# Tuning a minibinder against a helix-turn-helix transcriptional regulator

The target is a helix-turn-helix transcriptional regulator.

Target sequence: MKTATMRSACPISCTLDVLGDKWSLLIMRDLLLFGTNSFGEFLLSDEKIARNILADRLEVLVKEAFIVKEVSPDNKSKFLYYPTKKGVDLVPMLLQLAAWSQKHNPSCKPKKEVAAYTDSKGKAMRDLKKRIRQ

Starting binder: MSLKEQILEILDELEERFKGNPRKYNTFVVFAILIVDENKDDLERSLRLLKELGDMVEEGSPAAQREMHKKIFAQ

Backbone model:
Amino acid sequence: MKTATMRSACPISCTLDVLGDKWSLLIMRDLLLFGTNSFGEFLLSDEKIARNILADRLEVLVKEAFIVKEVSPDNKSKFLYYPTKKGVDLVPMLLQLAAWSQKHNPSCKPKKEVAAYTDSKGKAMRDLKKRIRQ
Amino acid sequence: MSLKEQILEILDELEERFKGNPRKYNTFVVFAILIVDENKDDLERSLRLLKELGDMVEEGSPAAQREMHKKIFAQ
Repeated sequence: MKTATMRSACPISCTLDVLGDKWSLLIMRDLLLFGTNSFGEFLLSDEKIARNILADRLEVLVKEAFIVKEVSPDNKSKFLYYPTKKGVDLVPMLLQLAAWSQKHNPSCKPKKEVAAYTDSKGKAMRDLKKRIRQ
Repeated sequence: MSLKEQILEILDELEERFKGNPRKYNTFVVFAILIVDENKDDLERSLRLLKELGDMVEEGSPAAQREMHKKIFAQ
């Protein structure tokens, strides 16, 4: 069965055609794991993505249906981003990427994982409980 | 107890259960968010899935994660 990819029909190659840059999976990490959903929040990432690169990658992720862009209910000149079902399907892959890197690259392990767990525990869970309470 | 209070209580229980295991804690947080946000209009379904979440996170296999993902998005 033939895919619509530009380089080959290999599923790994197809994935890389859309997500194989240095930024797209980090944007999806921030959205899916850390609860980041605004342009300004994405700019605060530890990897320090440039504004023009972020704008471009968000547009591609919307076009490829990983995320949707909506006008903020609190500020009609601001956009918020939410994952689609296709985007959420990336969660197991993101977890496997982290596990592989932790296993094979000792320099990634202590700082990055501690920061991610601490941020996720504090902010993400607090925001979730706030949404439940309304 | 209201459904919202029951959901908050189970989130507190799971948070305490997994806080000592960073990988399981992260899995818990991700799937808890998915459960609640995908089922905002169905608090009974959110509560049911959250009750199942603890065992899925404890097992931690790719198969268990895939099954929970399917339940979250099933109609």

Every structure and binding outcome here is computed, and none has been measured.

## Step 1

Problem: Would Val29Ile/Ala32Arg/Leu34Gln disrupt predicted binding to the target?

Solution: Yes, predicted binding falls far below the starting design's. In the binder's second helix, Val29 rests against target Met125, Ala32 grazes target Leu128, and Leu34 meets target Val88. The variant has no reliable placement, so its contacts are unknown. Adding charged and polar groups to this greasy face may be costly.

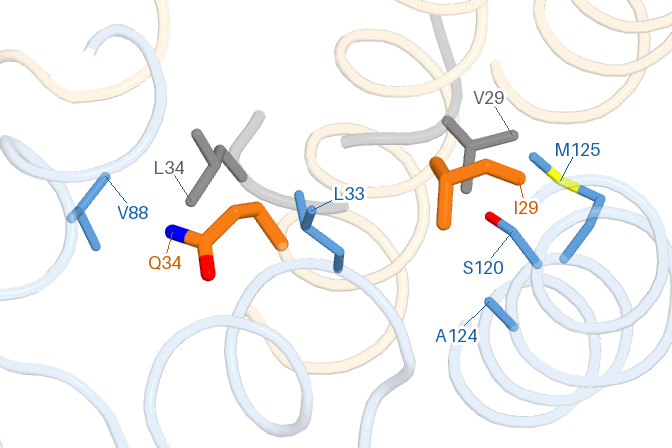
Val29Ile and Leu34Gln overlaid on the earlier pose near target Val88 and Met125, with old side chains gray, new ones orange and target residues blue. Throughout, dashed lines are the polar contacts of just the one model drawn; the text counts only contacts that most of the models share.

## Step 2

Problem: In which direction does Glu15Met/Val29His/His69Val shift predicted affinity?

Solution: Neither; affinity is likely about unchanged. Met15, in the first helix, trades a salt bridge with target Lys129 for contact with target Met125. His29 keeps that methionine and adds target Asp119. In the fourth helix, Val69 gives up a hydrogen bond to target Asp89 and touches target Pro92. The binder shifts, and gains and losses may cancel. The starting design stays.

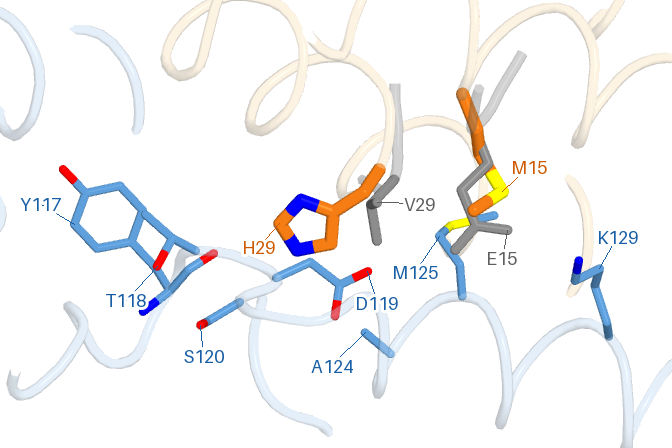
Val29His and Glu15Met near target Asp119, Met125 and Lys129.

## Step 3

Problem: How is predicted binding affected by Leu11His/Pro22Phe/Ile33Trp?

Solution: Very negatively, and the model cannot settle on a pose. Originally, Leu11 lies against target Leu128 and Lys129, Pro22 has no lasting partner, and Ile33 brushes target Ala124, Leu128 and Arg131. A polar histidine or bulky tryptophan might fit poorly around that target leucine.

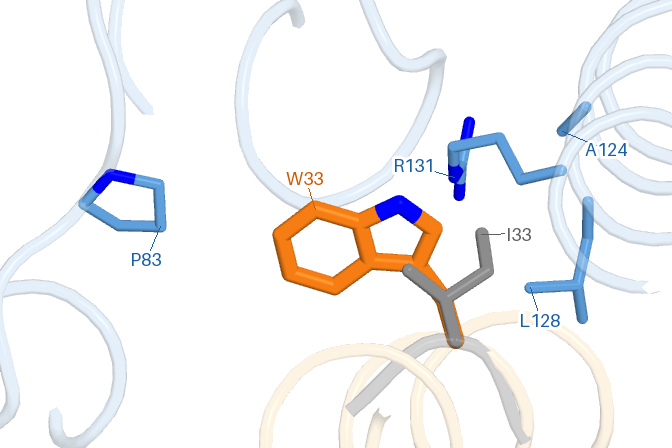
Ile33Trp overlaid on the earlier pose near target Ala124, Leu128 and Arg131.

## Step 4

Problem: Would Phe28Tyr/Ala32Leu disrupt modelled binding?

Solution: Yes, the model expects a severe loss. Phe28 sits on target Met125, with Ala32 just reaching target Leu128. Both replacements are larger, and the complex becomes uncertain. Ala32's light contact may not mean there is room to spare.

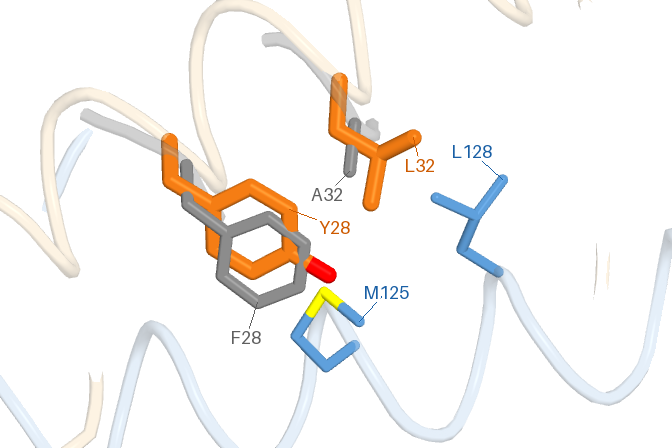
Ala32Leu and Phe28Tyr near target Met125 and Leu128.

## Step 5

Problem: Which way does Leu11Ala/Glu15Gln/Asn26Leu move predicted affinity?

Solution: Downward; affinity likely drops. Alanine lacks Leu11's reach toward target Leu128, glutamine lacks the charge that pairs Glu15 with target Lys129, and leucine replaces the polar Asn26 beside target Tyr117. Without a dependable pose, the cause stays open.

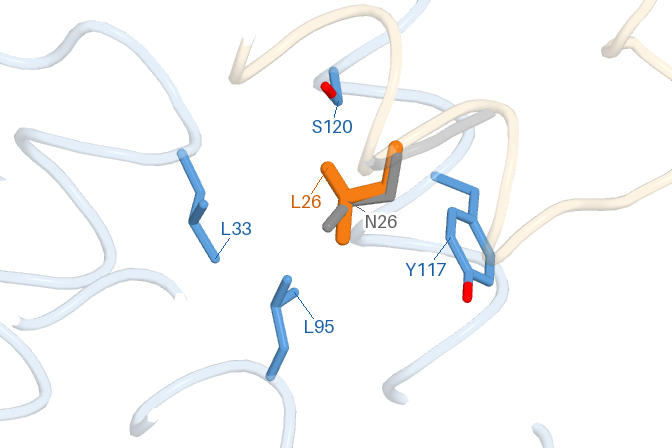
Asn26Leu overlaid on the earlier pose near target Leu95 and Tyr117.

## Step 6

Problem: How does modelled binding respond to Leu11Met/Pro22Ile/Asn26Val?

Solution: Negatively, again with no trustworthy placement. Leu11, which touches target Leu128 and Lys129, becomes more flexible. Pro22 and Asn26, the latter beside target Tyr117, become beta-branched residues, which can be awkward in helices. The starting design remains the best so far.

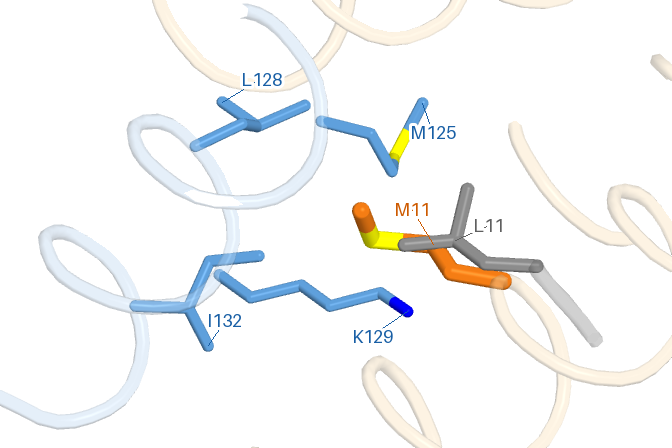
Leu11Met near target Met125, Leu128, Lys129 and Ile132.

## Step 7

Problem: Would Arg23Glu/Pro62Ala/Phe73Leu disrupt predicted binding?

Solution: No, it enhances predicted binding, although the mutated positions lose contacts. Glu23 drops arginine's hydrogen bond to target Gln102 and only skims target Val114. Ala62 loses a faint touch on target Gln96, and Leu73 leaves target Lys85 and Val88.

The benefit may come from a shift in pose: binder Tyr25 now meets target Gly122, Asn26 hydrogen-bonds to target Thr118, and Val29 reaches target Lys121. All three mutations carry forward.

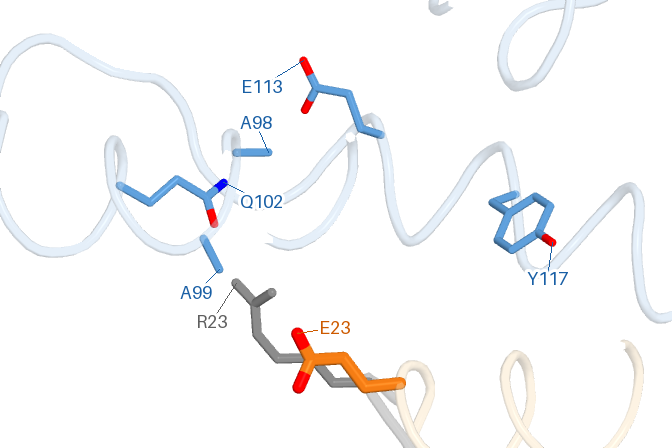
Arg23Glu near target Gln102, Glu113 and Tyr117.

## Step 8

Problem: In which direction does Val30Ile/Glu38Lys/Arg66Gln shift predicted affinity?

Solution: Sharply upward; affinity likely rises a great deal. Where Val30 touched target Tyr117, the larger Ile30 nestles against target Leu33 and Leu95, a good hydrophobic match. Glu38 hardly reached target Lys85, but Lys38 forms a salt bridge with target Glu41 and a hydrogen bond to the target's Gly35 backbone. Arg66 had no stable partner, while Gln66 bonds to the target's Pro83 backbone and lies along Thr84 and Lys85.

The binder moves again, bringing its Leu34, Gln65 and His69 onto target Phe34, Val88 and Leu32, respectively, while its Tyr25 and Asn26 lose contacts. No mutation can take sole credit, and all three are kept.

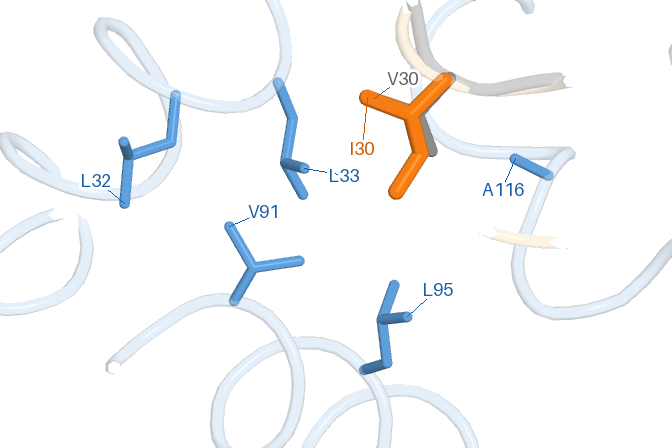
Val30Ile near target Leu33, Val91 and Leu95, with the old binder overlaid on the new pose.

## Step 9

Problem: How is predicted binding affected by Val29Ile/Ala63Arg/Leu73Phe?

Solution: Very negatively. In the best design so far, Val29 touches target Met125, Ala63 touches target Lys85, and Leu73 now sits among target Gly35, Asn37 and Tyr82. The variant cannot be placed with confidence. Arginine might repel the target lysine, or the larger residues at 29 and 73 might fit badly.

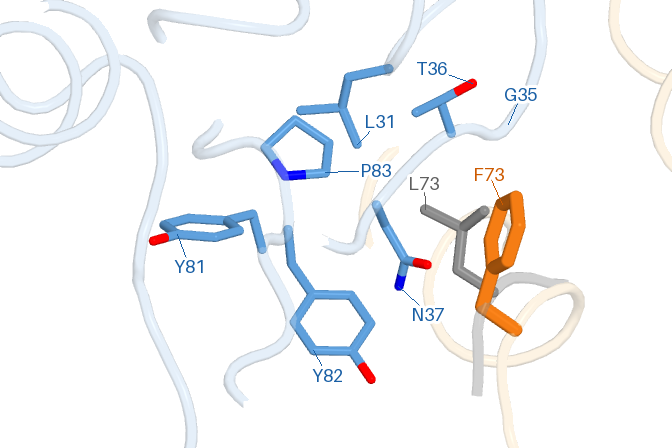
Leu73Phe overlaid on the earlier pose near target Gly35, Asn37 and Tyr82.

## Step 10

Problem: Would His69Tyr/Lys70Arg disrupt modelled binding?

Solution: No, modelled binding improves. Tyr69 keeps histidine's contacts with target Leu32 and Pro83, adds target Val88, and hydrogen-bonds to the target's Leu32 backbone. A longer ring with a polar tip seems to suit this spot. Arg70 preserves lysine's salt bridge with target Glu70 and contact with target Tyr82, and binder Leu73 gains a backbone hydrogen bond with target Asn37. The pair joins the best design so far.

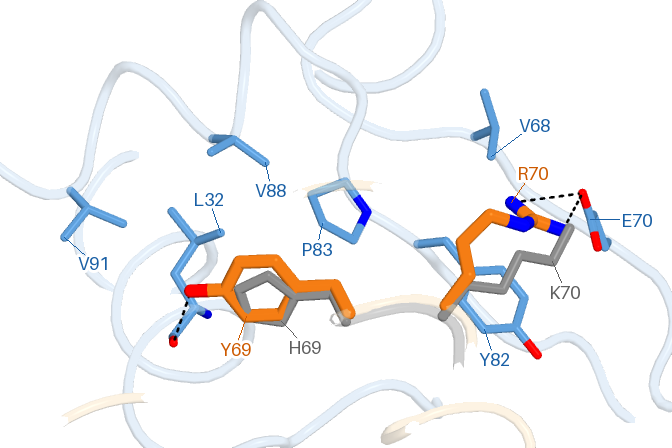
His69Tyr and Lys70Arg near target Leu32, Glu70, Tyr82 and Val88.

## Step 11

Problem: Which way does Asn26Ile/Lys38Tyr/Leu73Trp move predicted affinity?

Solution: Downward; affinity likely falls. Trp73 spreads farther than leucine, adding target Leu31 and Pro83, and swaps the hydrogen bond with target Asn37 for one with Gly35. However, Tyr38 exchanges lysine's salt bridge and hydrogen bond for contact with target Phe34, and Ile26 loosens against target Tyr117. The extra packing apparently cannot repay those losses.

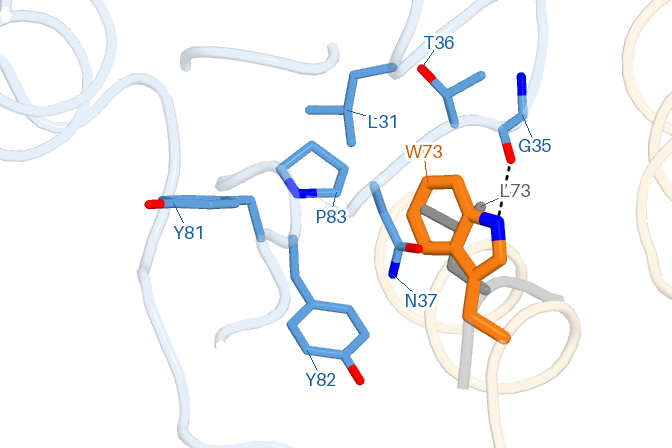
Leu73Trp near target Leu31, Gly35, Asn37 and Pro83.

## Step 12

Problem: How does modelled binding respond to Gln66Glu/Tyr69Val/Arg70His?

Solution: Very negatively. Glu66 stays beside target Thr84 and Lys85, but its charged side chain cannot donate a hydrogen bond to the target's Pro83 backbone. His70 picks up such a bond while losing the salt bridge with target Glu70. Val69 retains only target Pro83. Valine was tolerated here in step 2, but in a different pose, with no tyrosine contacts to lose.

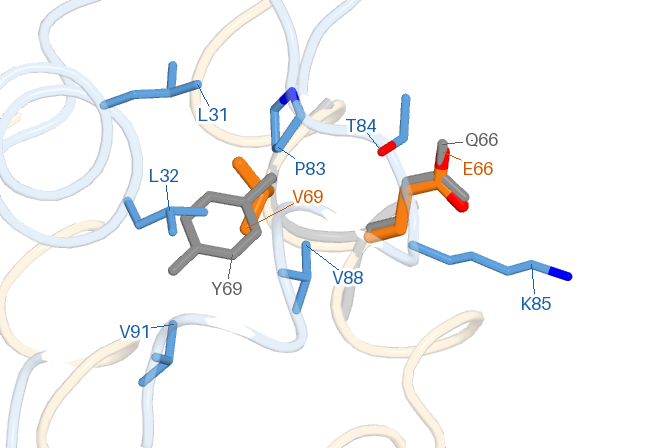
Gln66Glu and Tyr69Val near target Leu32, Pro83, Lys85 and Val88.

## Step 13

Problem: Would Tyr25Gln/Leu34Phe disrupt predicted binding?

Solution: Yes, predicted binding weakens. Gln25 loses tyrosine's glancing contact with target Gly122 and Met125. At position 34, leucine touched only target Phe34, whereas phenylalanine covers the target from Leu32 through Gly35. These contacts do not readily explain the decline.

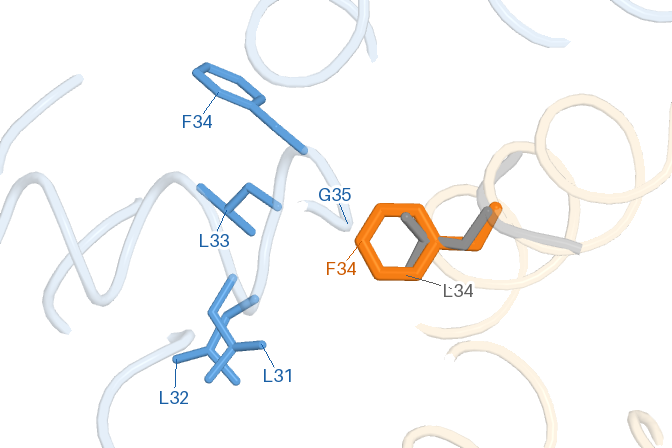
Leu34Phe near target Leu32, Leu33, Phe34 and Gly35.

## Step 14

Problem: In which direction does Leu11Lys/Phe28Leu/Arg70Trp shift predicted affinity?

Solution: Downward; affinity likely drops. Lys11 still touches target Met125 and Lys129, but binder Asp12 and Glu15 both lose their salt bridges to that lysine, perhaps because of the competing positive charge. Leu28 stays on target Met125. Trp70 adds target Val68 and a bond to the target's Pro83 backbone, but forfeits the charge pairing with target Glu70.

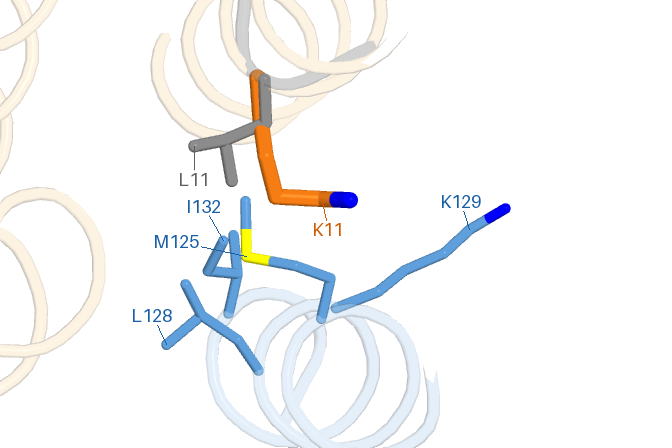
Leu11Lys near target Met125, Leu128 and Lys129.

## Step 15

Problem: How is predicted binding affected by Leu11Gly/Ala32Tyr?

Solution: Negatively. Tyr32 turns alanine's light touch into packing against target Met125, Leu128 and Ile132. Gly11, however, loses target Met125 and Lys129, and glycine tends to destabilize helices. The added ring may not compensate, or may itself crowd the site.

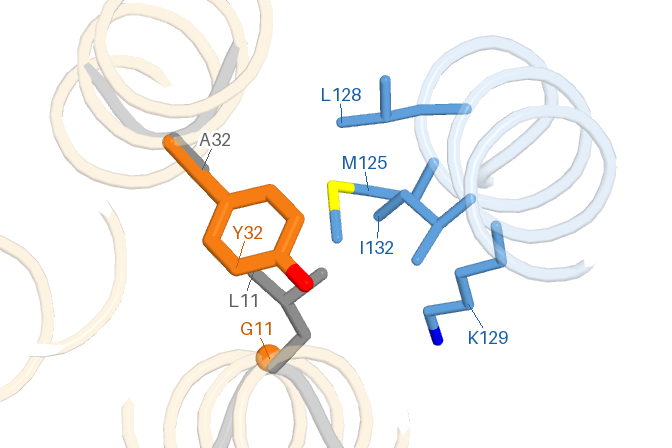
Ala32Tyr and Leu11Gly near target Met125, Leu128, Lys129 and Ile132.

## Step 16

Problem: Would Ile30Val/Arg70Lys/Leu73Lys disrupt modelled binding?

Solution: Yes, the computed loss is large. The shorter Val30 leaves target Leu33 and Leu95 for Tyr117. Lys70 keeps arginine's partners, and Lys73 hydrogen-bonds to target Gly35 and Asn37 but leaves Tyr82. Binder Lys38 also loses its salt bridge with target Glu41. New hydrogen bonds seem a poor substitute for that packing and charge pairing.

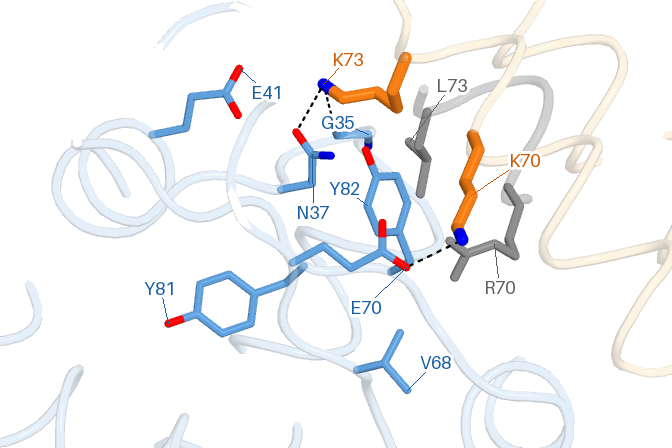
Leu73Lys and Arg70Lys near target Gly35, Asn37, Glu70 and Tyr82.

## Step 17

Problem: Which way does Asn26Leu/Phe28Val/Tyr69Ile move predicted affinity?

Solution: Steeply downward; affinity is likely much lower. Leu26 keeps target Tyr117 and adds Leu95, but Val28 scarcely reaches target Met125. Ile69 holds target Pro83 and Val88 while losing both the packing and the hydrogen bond with target Leu32. The two aromatic rings probably supplied useful reach.

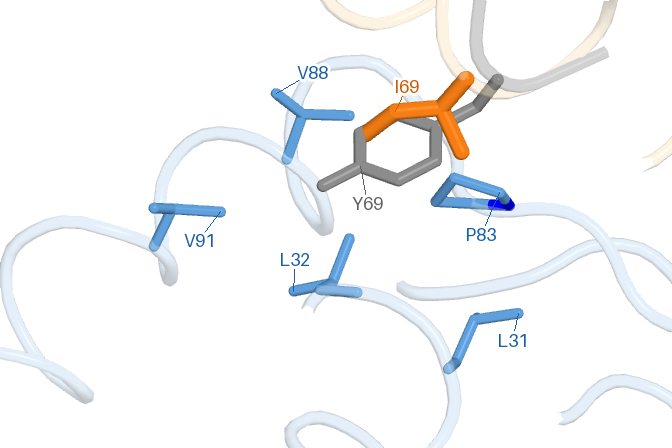
Tyr69Ile near target Leu32, Pro83 and Val88.

## Step 18

Problem: How does modelled binding respond to Leu8Ile/Leu11Val/Leu34Tyr?

Solution: Negatively. Ile8 keeps target Ile132 and Arg133 but loses Lys129, and Val11 only brushes target Met125 and Lys129. Tyr34 leaves target Phe34, lies against its neighbours and bonds to the target's Leu31 backbone. Binder Ile30 also loses target Leu33, so the ring may be displacing useful packing.

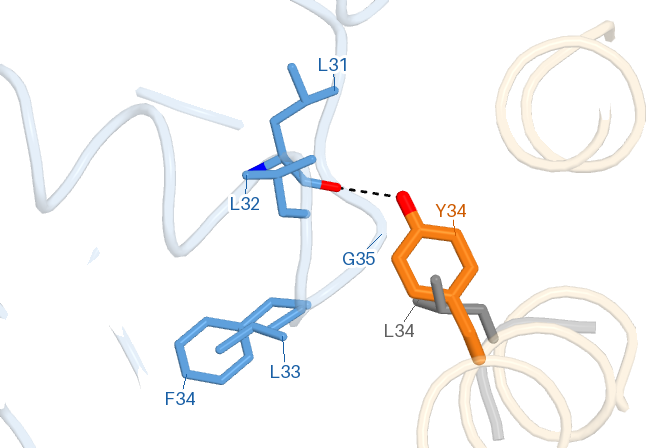
Leu34Tyr near target Leu31, Leu32, Leu33 and Gly35.

## What this target wants

The overall best design comes from step 10 and carries Arg23Glu/Val30Ile/Glu38Lys/Pro62Ala/Arg66Gln/His69Tyr/Lys70Arg/Phe73Leu. It is predicted to bind far better than the start, with a confidently modelled interface.

Final binder: MSLKEQILEILDELEERFKGNPEKYNTFVIFAILIVDKNKDDLERSLRLLKELGDMVEEGSAAAQQEMYRKILAQ

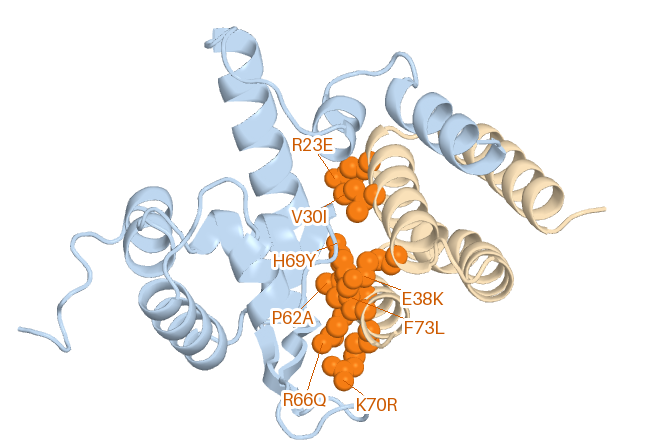
The whole final complex, with the target pale blue, the binder pale orange and side chains that differ from the start as orange spheres.

Mutations always came in groups, so preferences at single positions are inferences.

Along the target's helix from Met125 to Arg133, the predictions favor hydrophobic packing from binder Leu8, Leu11, Phe28, Val29 and Val36. Acidic side chains flank it: binder Asp12 and Glu15 pair with target Lys129, and Asp37 with target Arg131.

Around the target's Leu32 to Glu41 stretch, they favor isoleucine at binder position 30 against target Leu33 and Leu95, leucine at 34 against target Phe34, and a positive charge at 38 for target Glu41.

On the binder's fourth helix, they favor Gln66 and Tyr69 as hydrogen-bond donors to the target's backbone, a positive residue at 70 for target Glu70, and a medium-sized hydrophobic side chain at 73 beside target Tyr82.

The predictions discourage replacing binder Leu11, Asn26, Phe28 or Leu34, enlarging Ala32, placing isoleucine at 29, or shortening Tyr69. They also discourage giving up the salt bridges at 38 and 70 for bulky rings, even when those rings touch more of the target.